Researcher: The target is an HTH cro/C1-type domain-containing protein from Lacticaseibacillus, possibly just one domain of it. The site takes in helices near both ends of its chain and some loop residues. The binder is a helical, 79-residue minibinder.

Target sequence: MARNPETPQDRENKAIIKQRLNRLLLANHTTQAKLSDDTHIPRSTLTGYFKGTTTPNATNVAKLASFFGVNKGAIDPRYVQTGTTAVDLADDQPAVQYQGQPLSRAELQLVRRVLEKARQ

Starting binder: SPEESAREAEEIEERTIRRMEEAFALVGDPEFERLYTRVFVFLATRLDRAPVALFRRVMDAFTEELRLGVEEKLREQAQ

Backbone model:
């Protein structure tokens, strides 16, 4: 039973967190089982995050960020000013870094080829 | 509608990931896998709130670059 109505931003945040966590699993060649073992977050709790049905609390955001070696804002948009995240591809300030780590020259060149091709 | 756009974006991403998995299995090179995975995550994360049409164009372009990269890598491995 819902205690407070879920806002549109709450729903969006859950979807973003879900997507970011799944991408981090992919990038780190790991599994929810391994993540559960290493962070001591119960597997059932992680399932909720990865399905987008619940959002992590502050403690679990910190554990997840530590496991993946990223800032909390790379997982949970509530820890980053919304404007900063929203403007990275709008490109007032070119973001050549990925989750606190710079892209390599090869990675940046591939990004540029993809974006140029998307323009047609 | 917003629901249709969100579903479409999810389908696009799932398809793109399947194409990556197929390419990585074919090439069998960890550095190739790392390059394309990191670029995919960078682009997809930057497009979290983008219109689905833009997301589709970028993911389609990424998939074409992936295909070209597979061709190039397989040619190099054959030498």
């Amino acid at each position: 039973m819902a205690r407070n109505p879920e806002t549109p931003q709450d729903r969006e945040n859950k979807a973003i967190i879900k997507q970011r966590l799944n991408r981090l699993l992919l990038a780190n060649h790991t599994t929810q089982a391994k993540l559960s073992d290493d962070t001591h977050i119960p597997r059932s709790t992680l399932t909720g995050y990865f399905k987008g049905t619940t959002t992590p609390n502050a403690t679990n955001v910190a554990k997840l960020a530590s496991f993946f070696g990223v800032n909390k804002g790379a997982i949970d948009p509530r820890y980053v000013q919304t404007g900063t995240t929203a403007v990275d591809l709008a490109d007032d300030q070119p973001a050549v870094q990925y989750q606190g780590q710079p892209l390599s020259r090869a990675e940046l060149q591939l990004v540029r080829r993809v974006l140029e091709k998307a323009r047609q | 509608s917003p629901e249709e756009s969100a579903r479409e974006a999810e389908e696009i991403e799932e398809r793109t990931i399947r194409r990556m998995e197929e390419a990585f299995a074919l090439v069998g090179d960890p550095e190739f896998e790392r390059l394309y995975t990191r670029v995919f995550v960078f682009l997809a994360t930057r497009l979290d709130r983008a219109p689905v049409a833009l997301f589709r164009r970028v993911m389609d372009a990424f998939t074409e670059e992936l295909r070209l990269g597979v061709e190039e890598k397989l040619r190099e491995q054959a030498q």

Modeller: Every structure and binding effect here is computed, not measured. Each round makes swaps in the incumbent, the best binder so far, and is judged against it. Swapped residues are always the binder's, and the residues they touch are the target's.

Researcher: We begin with glutamine in place of Arg34, which forms a salt bridge with target Glu107, and leucine in place of Glu64, which rests against Lys117. Would these likely compromise the binder's hold?

Modeller: Unlikely; the predicted hold stays about the same, and the starting design remains the incumbent. Gln34 only grazes Glu107, while Leu64 still meets Lys117. The lost bridge may be dispensable because binder Arg38 also pairs with Glu107.

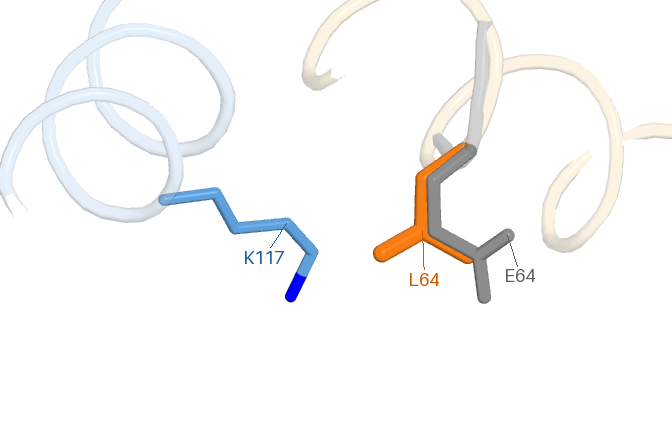
Leucine in place of Glu64 near Lys117, with the old side chain gray, the new one orange and target residues blue. In every panel, a dashed line is a polar contact in that particular model; the description keeps to bonds found in a majority of the models.

Researcher: Take glutamine in place of Val39 and tyrosine in place of Phe40, both in helix 2. The valine sits against target Glu107, Leu110 and Val111, the phenylalanine against Leu26. In which direction does this push binding?

Modeller: Downward, in the prediction. Gln39 keeps Leu110 and Val111 and hydrogen-bonds to the Leu110 backbone, while Tyr40 merely brushes Arg23. A polar amide probably suits that greasy patch poorly, though either swap could be responsible.

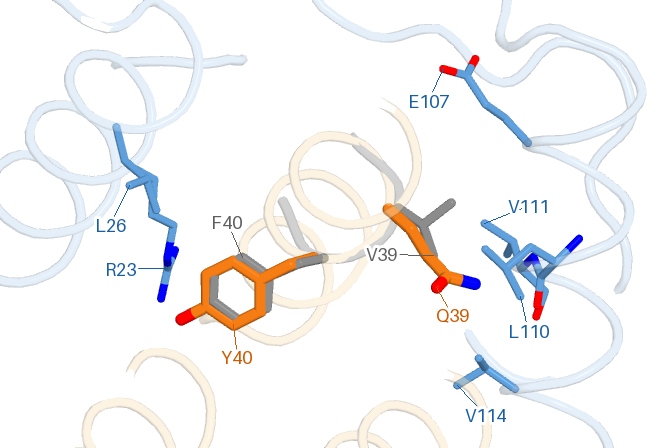
Glutamine in place of Val39 and tyrosine in place of Phe40, with target Arg23, Leu26, Leu110 and Val111.

Researcher: Should I prioritize making a binder with asparagine in place of Leu35 and phenylalanine in place of Val39? Both old residues touch target Glu107 and Leu110, with Leu35 also reaching Ala106 and Val39 reaching Val111.

Modeller: No, deprioritize it; predicted binding falls steeply, and no reliable pose emerges. Plausibly asparagine removes hydrophobic cover while phenylalanine crowds a spot sized for valine.

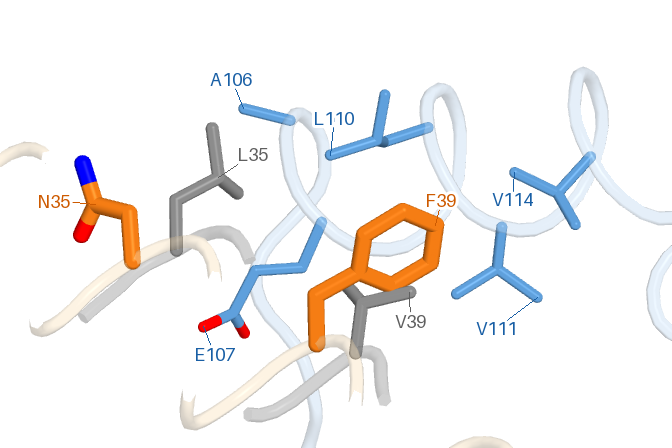
Asparagine in place of Leu35 and phenylalanine in place of Val39, with target Ala106, Glu107, Leu110 and Val111.

Researcher: In the binder's loop, Asp48 bridges to target Arg20 and Arg23, while Arg49 pairs with Glu12 and touches Ile16. Up, down, or flat after tyrosine in place of Asp48 and histidine in place of Arg49?

Modeller: Computed binding is flat. Tyr48 lies against Ile16 and Arg20, His49 finds no lasting partner, and binder Thr37 and Phe40 let go of Leu26. The new aromatic packing may offset the lost charge pairs.

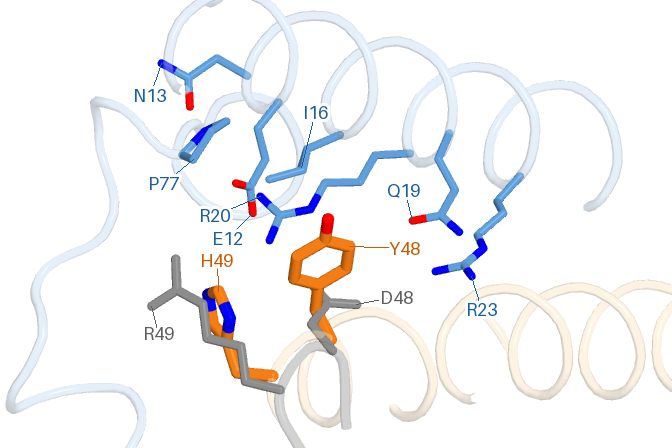
Tyrosine in place of Asp48 and histidine in place of Arg49, with target Glu12, Ile16, Arg20 and Arg23.

Researcher: What about methionine in place of Glu33, which touches target His29, with tryptophan in place of Asp48, the partner of Arg20 and Arg23? Does that reduce affinity?

Modeller: No, modelled affinity seems steady. Met33 makes no stable contact, and Trp48 spreads over Ile16, Gln19 and Arg20. Again a ring appears able to stand in for the acid.

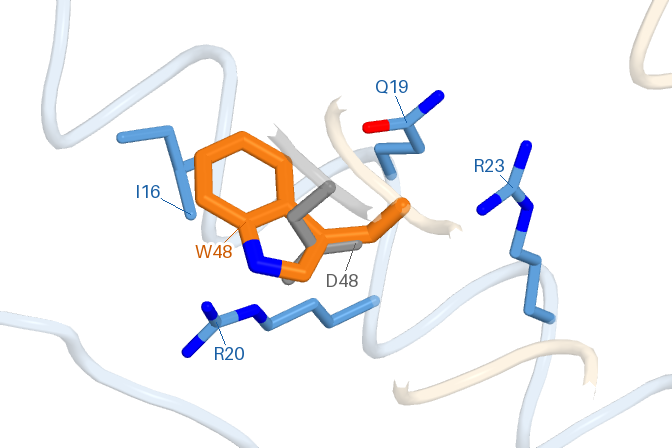
Tryptophan in place of Asp48, with target Ile16, Gln19, Arg20 and Arg23.

Researcher: Would lysine in place of Glu33, beside target His29, and alanine in place of Tyr36, which leans on Leu110, compromise the hold?

Modeller: Yes, the predicted hold weakens. Neither new residue stays in touch with the target. Losing the His29 contact was tolerated last round, so I suspect the uncovered Leu110, though lysine's positive charge may also hurt.

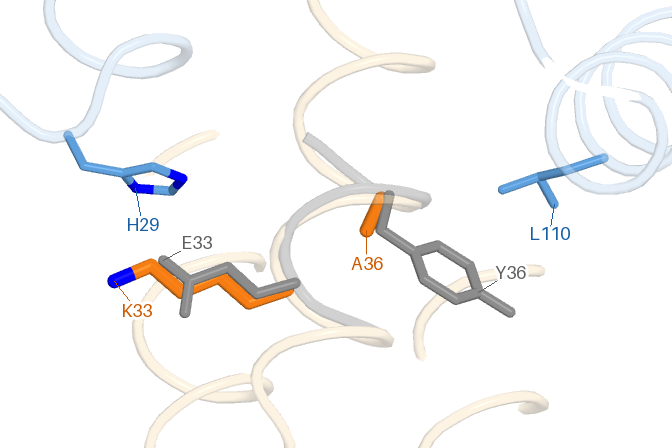
Lysine in place of Glu33 and alanine in place of Tyr36, with target His29 and Leu110.

Researcher: Consider proline in place of Glu13, which bridges to target Arg23, and tyrosine in place of Phe40, which meets Leu26. Which way does binding go?

Modeller: Nowhere; it is expected to stay put. Pro13 hardly reaches Arg23 and Tyr40 has no regular partner, but binder Ile17 picks up Leu26 and Ala44 gains a backbone hydrogen bond to Arg23, perhaps compensating. Tyrosine's being tolerated here points to Gln39 as the earlier problem.

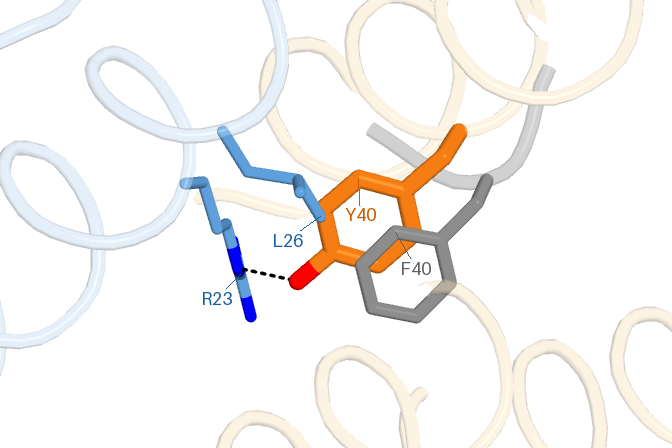
Tyrosine in place of Phe40, with target Arg23 and Leu26.

Researcher: Should I prioritize leucine in place of Phe42, which touches target Leu103 and Val111, together with tyrosine in place of Arg46, which touches Asp88?

Modeller: No particular reason to; predicted binding is essentially unchanged. Leu42 keeps Leu103 and trades Val111 for Tyr98, while Tyr46 settles against Leu89. Position 42 stays hydrophobic, which may be enough.

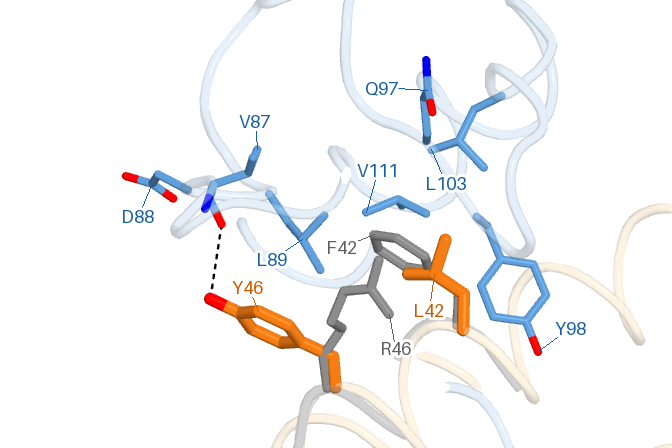
Leucine in place of Phe42 and tyrosine in place of Arg46, with target Asp88, Leu89, Tyr98, Leu103 and Val111.

Researcher: Now glutamate in place of Asp48, which pairs with target Arg20 and Arg23, and methionine in place of Ala61, which faces Val114, Lys117 and Ala118 from helix 3. Up, down, or flat?

Modeller: Up, by prediction, and this becomes the incumbent. Glu48 keeps the salt bridges and adds Ile16, plausibly through its extra methylene. Met61 touches Lys117 and Ala118 but leaves Val114, and binder Glu64 and Glu65 lose their packing against Lys117. This round alone cannot divide the credit.

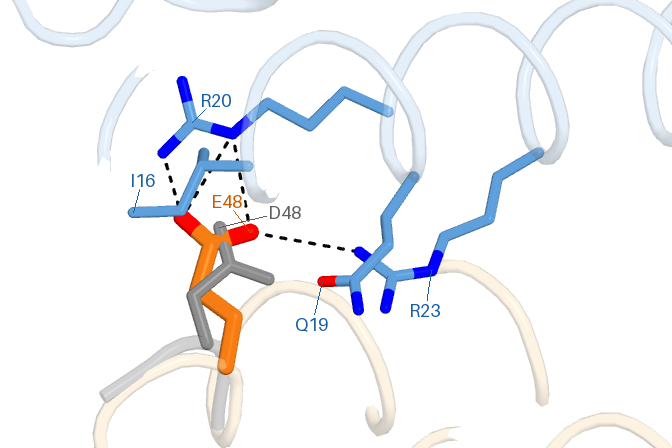
Glutamate in place of Asp48, with target Ile16, Gln19, Arg20 and Arg23.

Researcher: Does affinity drop with arginine in place of Ala53, which has no stable contact, and alanine back in place of Met61, which touches target Lys117 and Ala118?

Modeller: No, computed affinity seems steady, so the incumbent keeps Ala53 and Met61. Arg53 finds no partner, Ala61 regains Val114, and binder Glu64 and Glu65 settle back against Lys117. That suggests Glu48 supplied most of the previous gain.

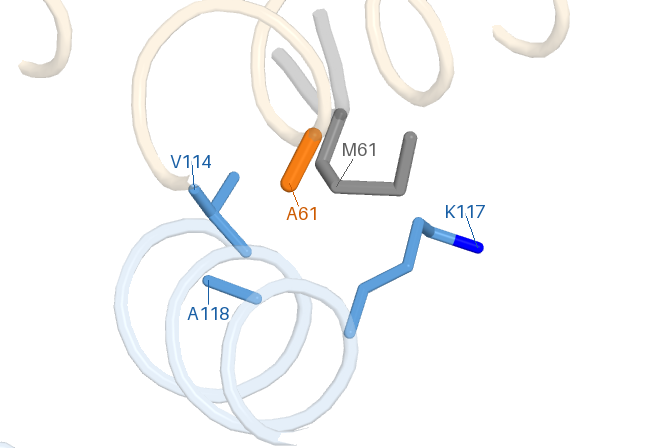
Alanine in place of Met61, with target Val114, Lys117 and Ala118.

Researcher: Would serine in place of Arg34 and glutamate in place of Arg49 compromise the hold? Arg34 now only skims target Glu107. Arg49 pairs with Glu12 and touches Ile16, but lies near the like-charged Arg20.

Modeller: Yes, the modelled hold loosens. Ser34 still skims Glu107, and Glu49 engages nothing consistently. An acid near Glu12 may be repelled, and unlike the His49 variant, this one adds no ring at 48 to compensate.

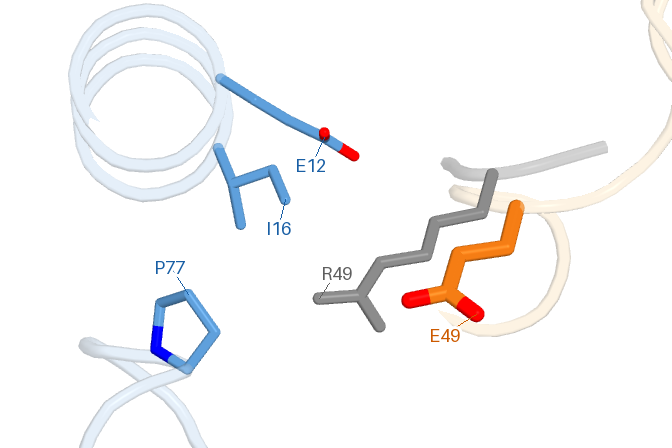
Glutamate in place of Arg49, with target Glu12, Ile16 and Pro77.

Researcher: Arg57 hydrogen-bonds to the backbone of target Lys117 and Ala118, and Met61 rests on the same residues. Where do asparagine in place of Arg57 and tryptophan in place of Met61 push binding?

Modeller: Nowhere much, as predicted. Asn57 retains the bond to Ala118, and Trp61 touches what methionine did. Position 61 appears open enough for small or large side chains.

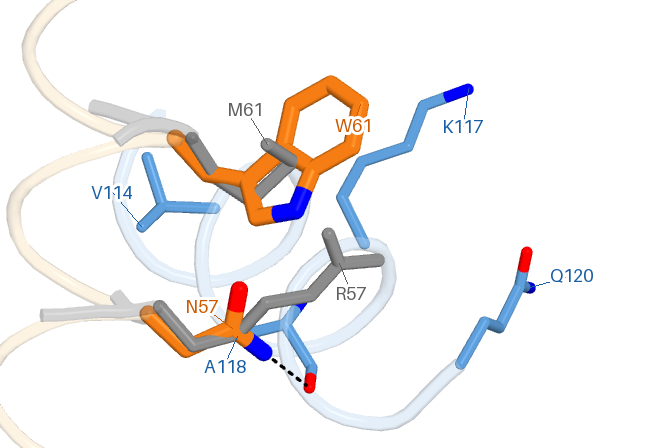
Asparagine in place of Arg57 and tryptophan in place of Met61, with target Val114, Lys117, Ala118 and Gln120.

Researcher: Should I prioritize lysine in place of Glu10, which bridges to target Lys18, with valine in place of Arg49, the partner of Glu12 and Ile16?

Modeller: No, deprioritize it; expected binding falls sharply. Neither replacement holds a contact. Both charge pairs go with nothing in return, and Lys10 is probably unwelcome near Lys18.

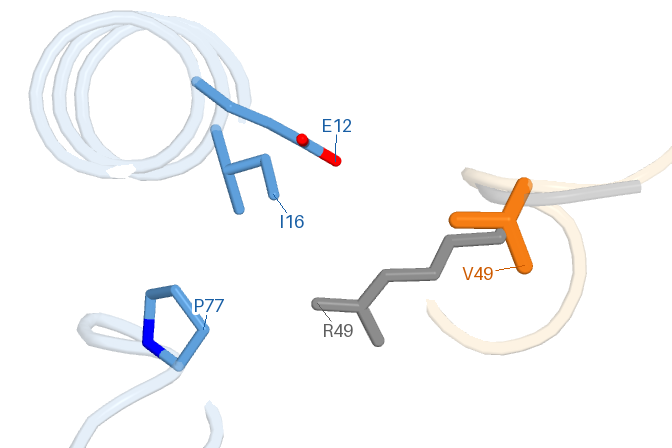
Valine in place of Arg49, with target Glu12, Ile16 and Pro77.

Researcher: Arg38 pairs with target Glu107 and hydrogen-bonds to the backbone of Gln101 and Pro102, while Phe40 touches Leu26. Up, down, or flat with glutamate in place of each?

Modeller: Far down in the prediction, with no trustworthy pose. Glutamate at 38 would face another acid and cannot donate those hydrogen bonds, while at 40 it would put charge beside a leucine. Either could be costly.

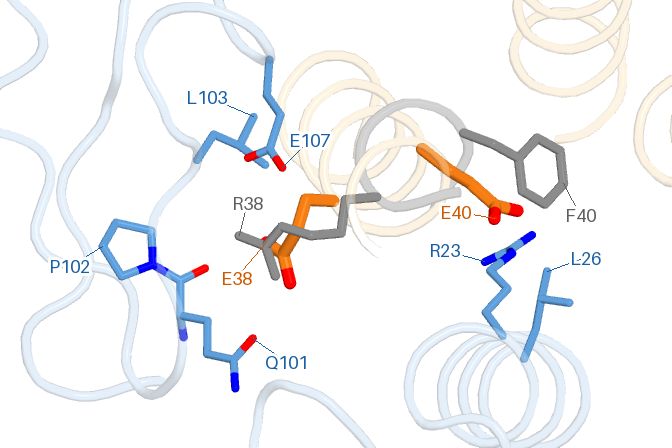
Glutamate in place of Arg38 and Phe40, overlaid on the incumbent's pose, with target Leu26, Gln101, Pro102 and Glu107.

Researcher: Does methionine in place of Ala6, which has no regular contact, with alanine in place of Val41, which touches target Arg23, reduce affinity?

Modeller: No, predicted affinity increases, and both swaps enter the incumbent. Met6 reaches Ala15, and Ala41 sits against Tyr98. Methionine may extend the interface along helix 1, and alanine may let helix 2 sit closer, but their effects are not separated.

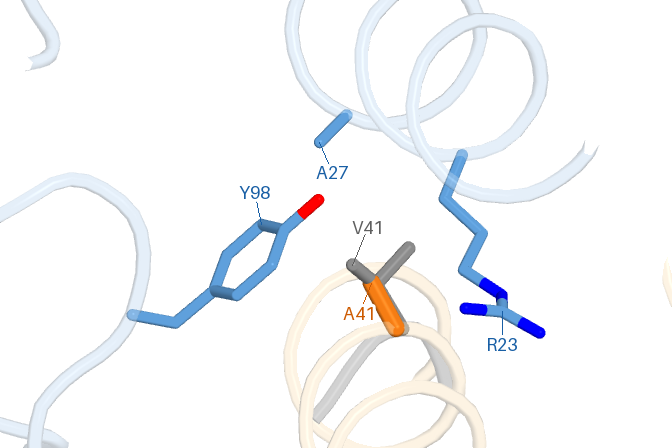
Alanine in place of Val41, with target Arg23, Ala27 and Tyr98.

Researcher: Glu48 holds target Ile16, Arg20 and Arg23, whereas Leu68 just grazes Lys117. Would glycine in place of Glu48 and lysine in place of Leu68 compromise the hold?

Modeller: Yes, severely, in the model. Gly48 loses those contacts, and Lys68 brings positive charge near Lys117. The binder shifts, and its Met6, Glu10 and Glu13 part from Ala15, Lys18 and Arg23. Glycine offers neither charge nor a ring's surface, which probably adds to the cost of the repulsion.

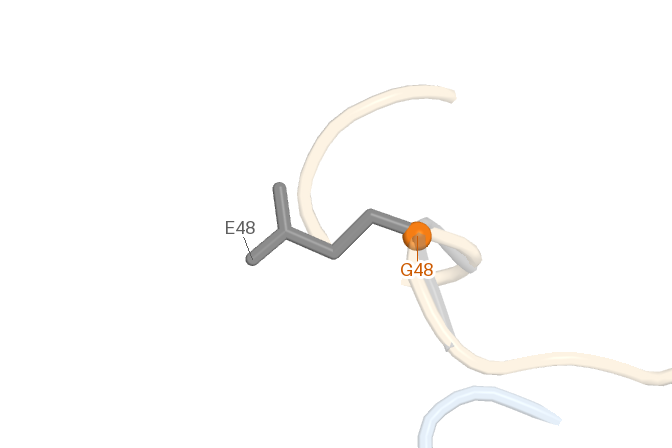
Glycine in place of Glu48, with the old binder overlaid on the new pose and no target residue close enough to draw.

Researcher: Ala44 lies against target Arg23. Glu65 lies along Leu110, Arg113 and Val114, forming salt bridges with Arg113 and Lys117. In which direction do lysine in place of Ala44 and aspartate in place of Glu65 push binding?

Modeller: Strongly downward, by computation. Lys44 has no stable partner, and Asp65 keeps only Leu110 and the Arg113 bridge. The binder moves, shedding the same helix 1 contacts. Lysine is probably too large and positive beside Arg23, and aspartate too short to reach Lys117.

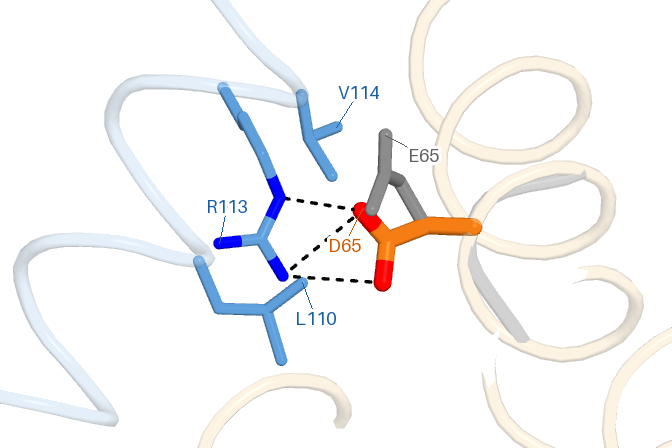
Aspartate in place of Glu65, with the old binder overlaid on the new pose, beside target Leu110, Arg113 and Val114.

Researcher: Should I prioritize serine in place of Phe40, now only lightly touching target Arg23 and Leu26, with glycine in place of Leu43, which nestles against Val114 and Leu115?

Modeller: No, deprioritize it; predicted binding drops heavily, and the pose is too uncertain to read. Glycine would strip out hydrophobic packing and could destabilize helix 2, while serine removes further bulk.

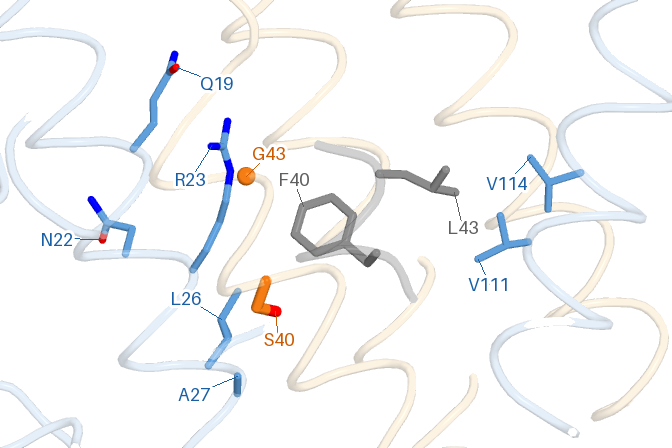
Serine in place of Phe40 and glycine in place of Leu43, overlaid on the incumbent's pose, with target Arg23, Leu26, Val111 and Val114.

Researcher: Neither Ala9 nor Ala23 in the binder's helix 1 has a lasting target contact. Up, down, or flat with lysine in place of Ala9 and glycine in place of Ala23?

Modeller: Predicted binding goes up, making this the incumbent. Neither new residue engages the target, but binder Glu10 now touches Gln19 and Glu13 hydrogen-bonds to it. Helix 1 may settle differently, though the contacts do not explain why.

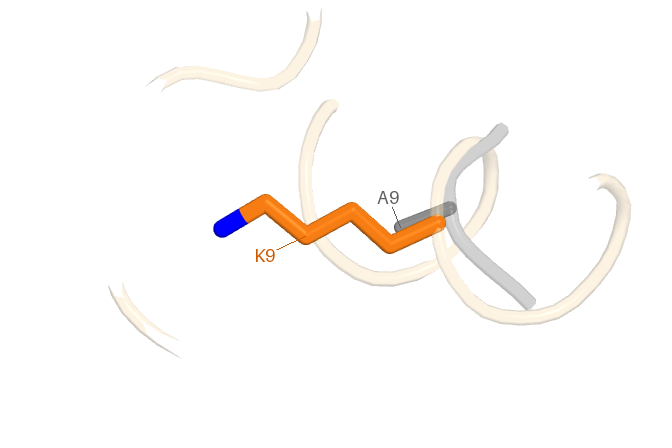
Lysine in place of Ala9, with no target residue close enough to draw.

Researcher: Which design is best overall?

Modeller: That one, carrying Met6, Lys9, Gly23, Ala41, Glu48 and Met61. It is predicted to bind far better than the start, with a confidently modelled interface.

Final binder: SPEESMREKEEIEERTIRRMEEGFALVGDPEFERLYTRVFAFLATRLERAPVALFRRVMDMFTEELRLGVEEKLREQAQ

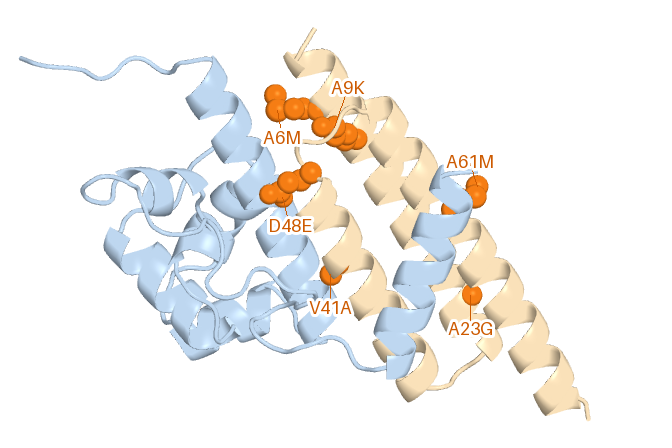
The final complex, target pale blue and binder pale orange, with side chains that differ from the start as orange spheres.

Researcher: What does this target want from a binder?

Modeller: The predictions favor a hydrophobic face on helix 2, with Leu35, Tyr36, Val39, Phe42 and Leu43 covering target Leu103, Leu110, Val111, Val114 and Leu115. They favor an aromatic at 40 and small residues at 41 and 44, near target Tyr98 and Arg23.

Around that face they favor complementary charges: binder Glu10 for target Lys18, Arg38 for Glu107, Glu48 for Arg20 and Arg23, and the long Glu65 for Arg113 and Lys117. Arg49 is worth keeping against target Ile16, while binder positions 61 and 64 look permissive.

They argue against polar or oversized residues at 39, stripping side chains from 36, 43 or 48, and setting like charges together. Since the swaps come in pairs, each single-position preference remains an inference.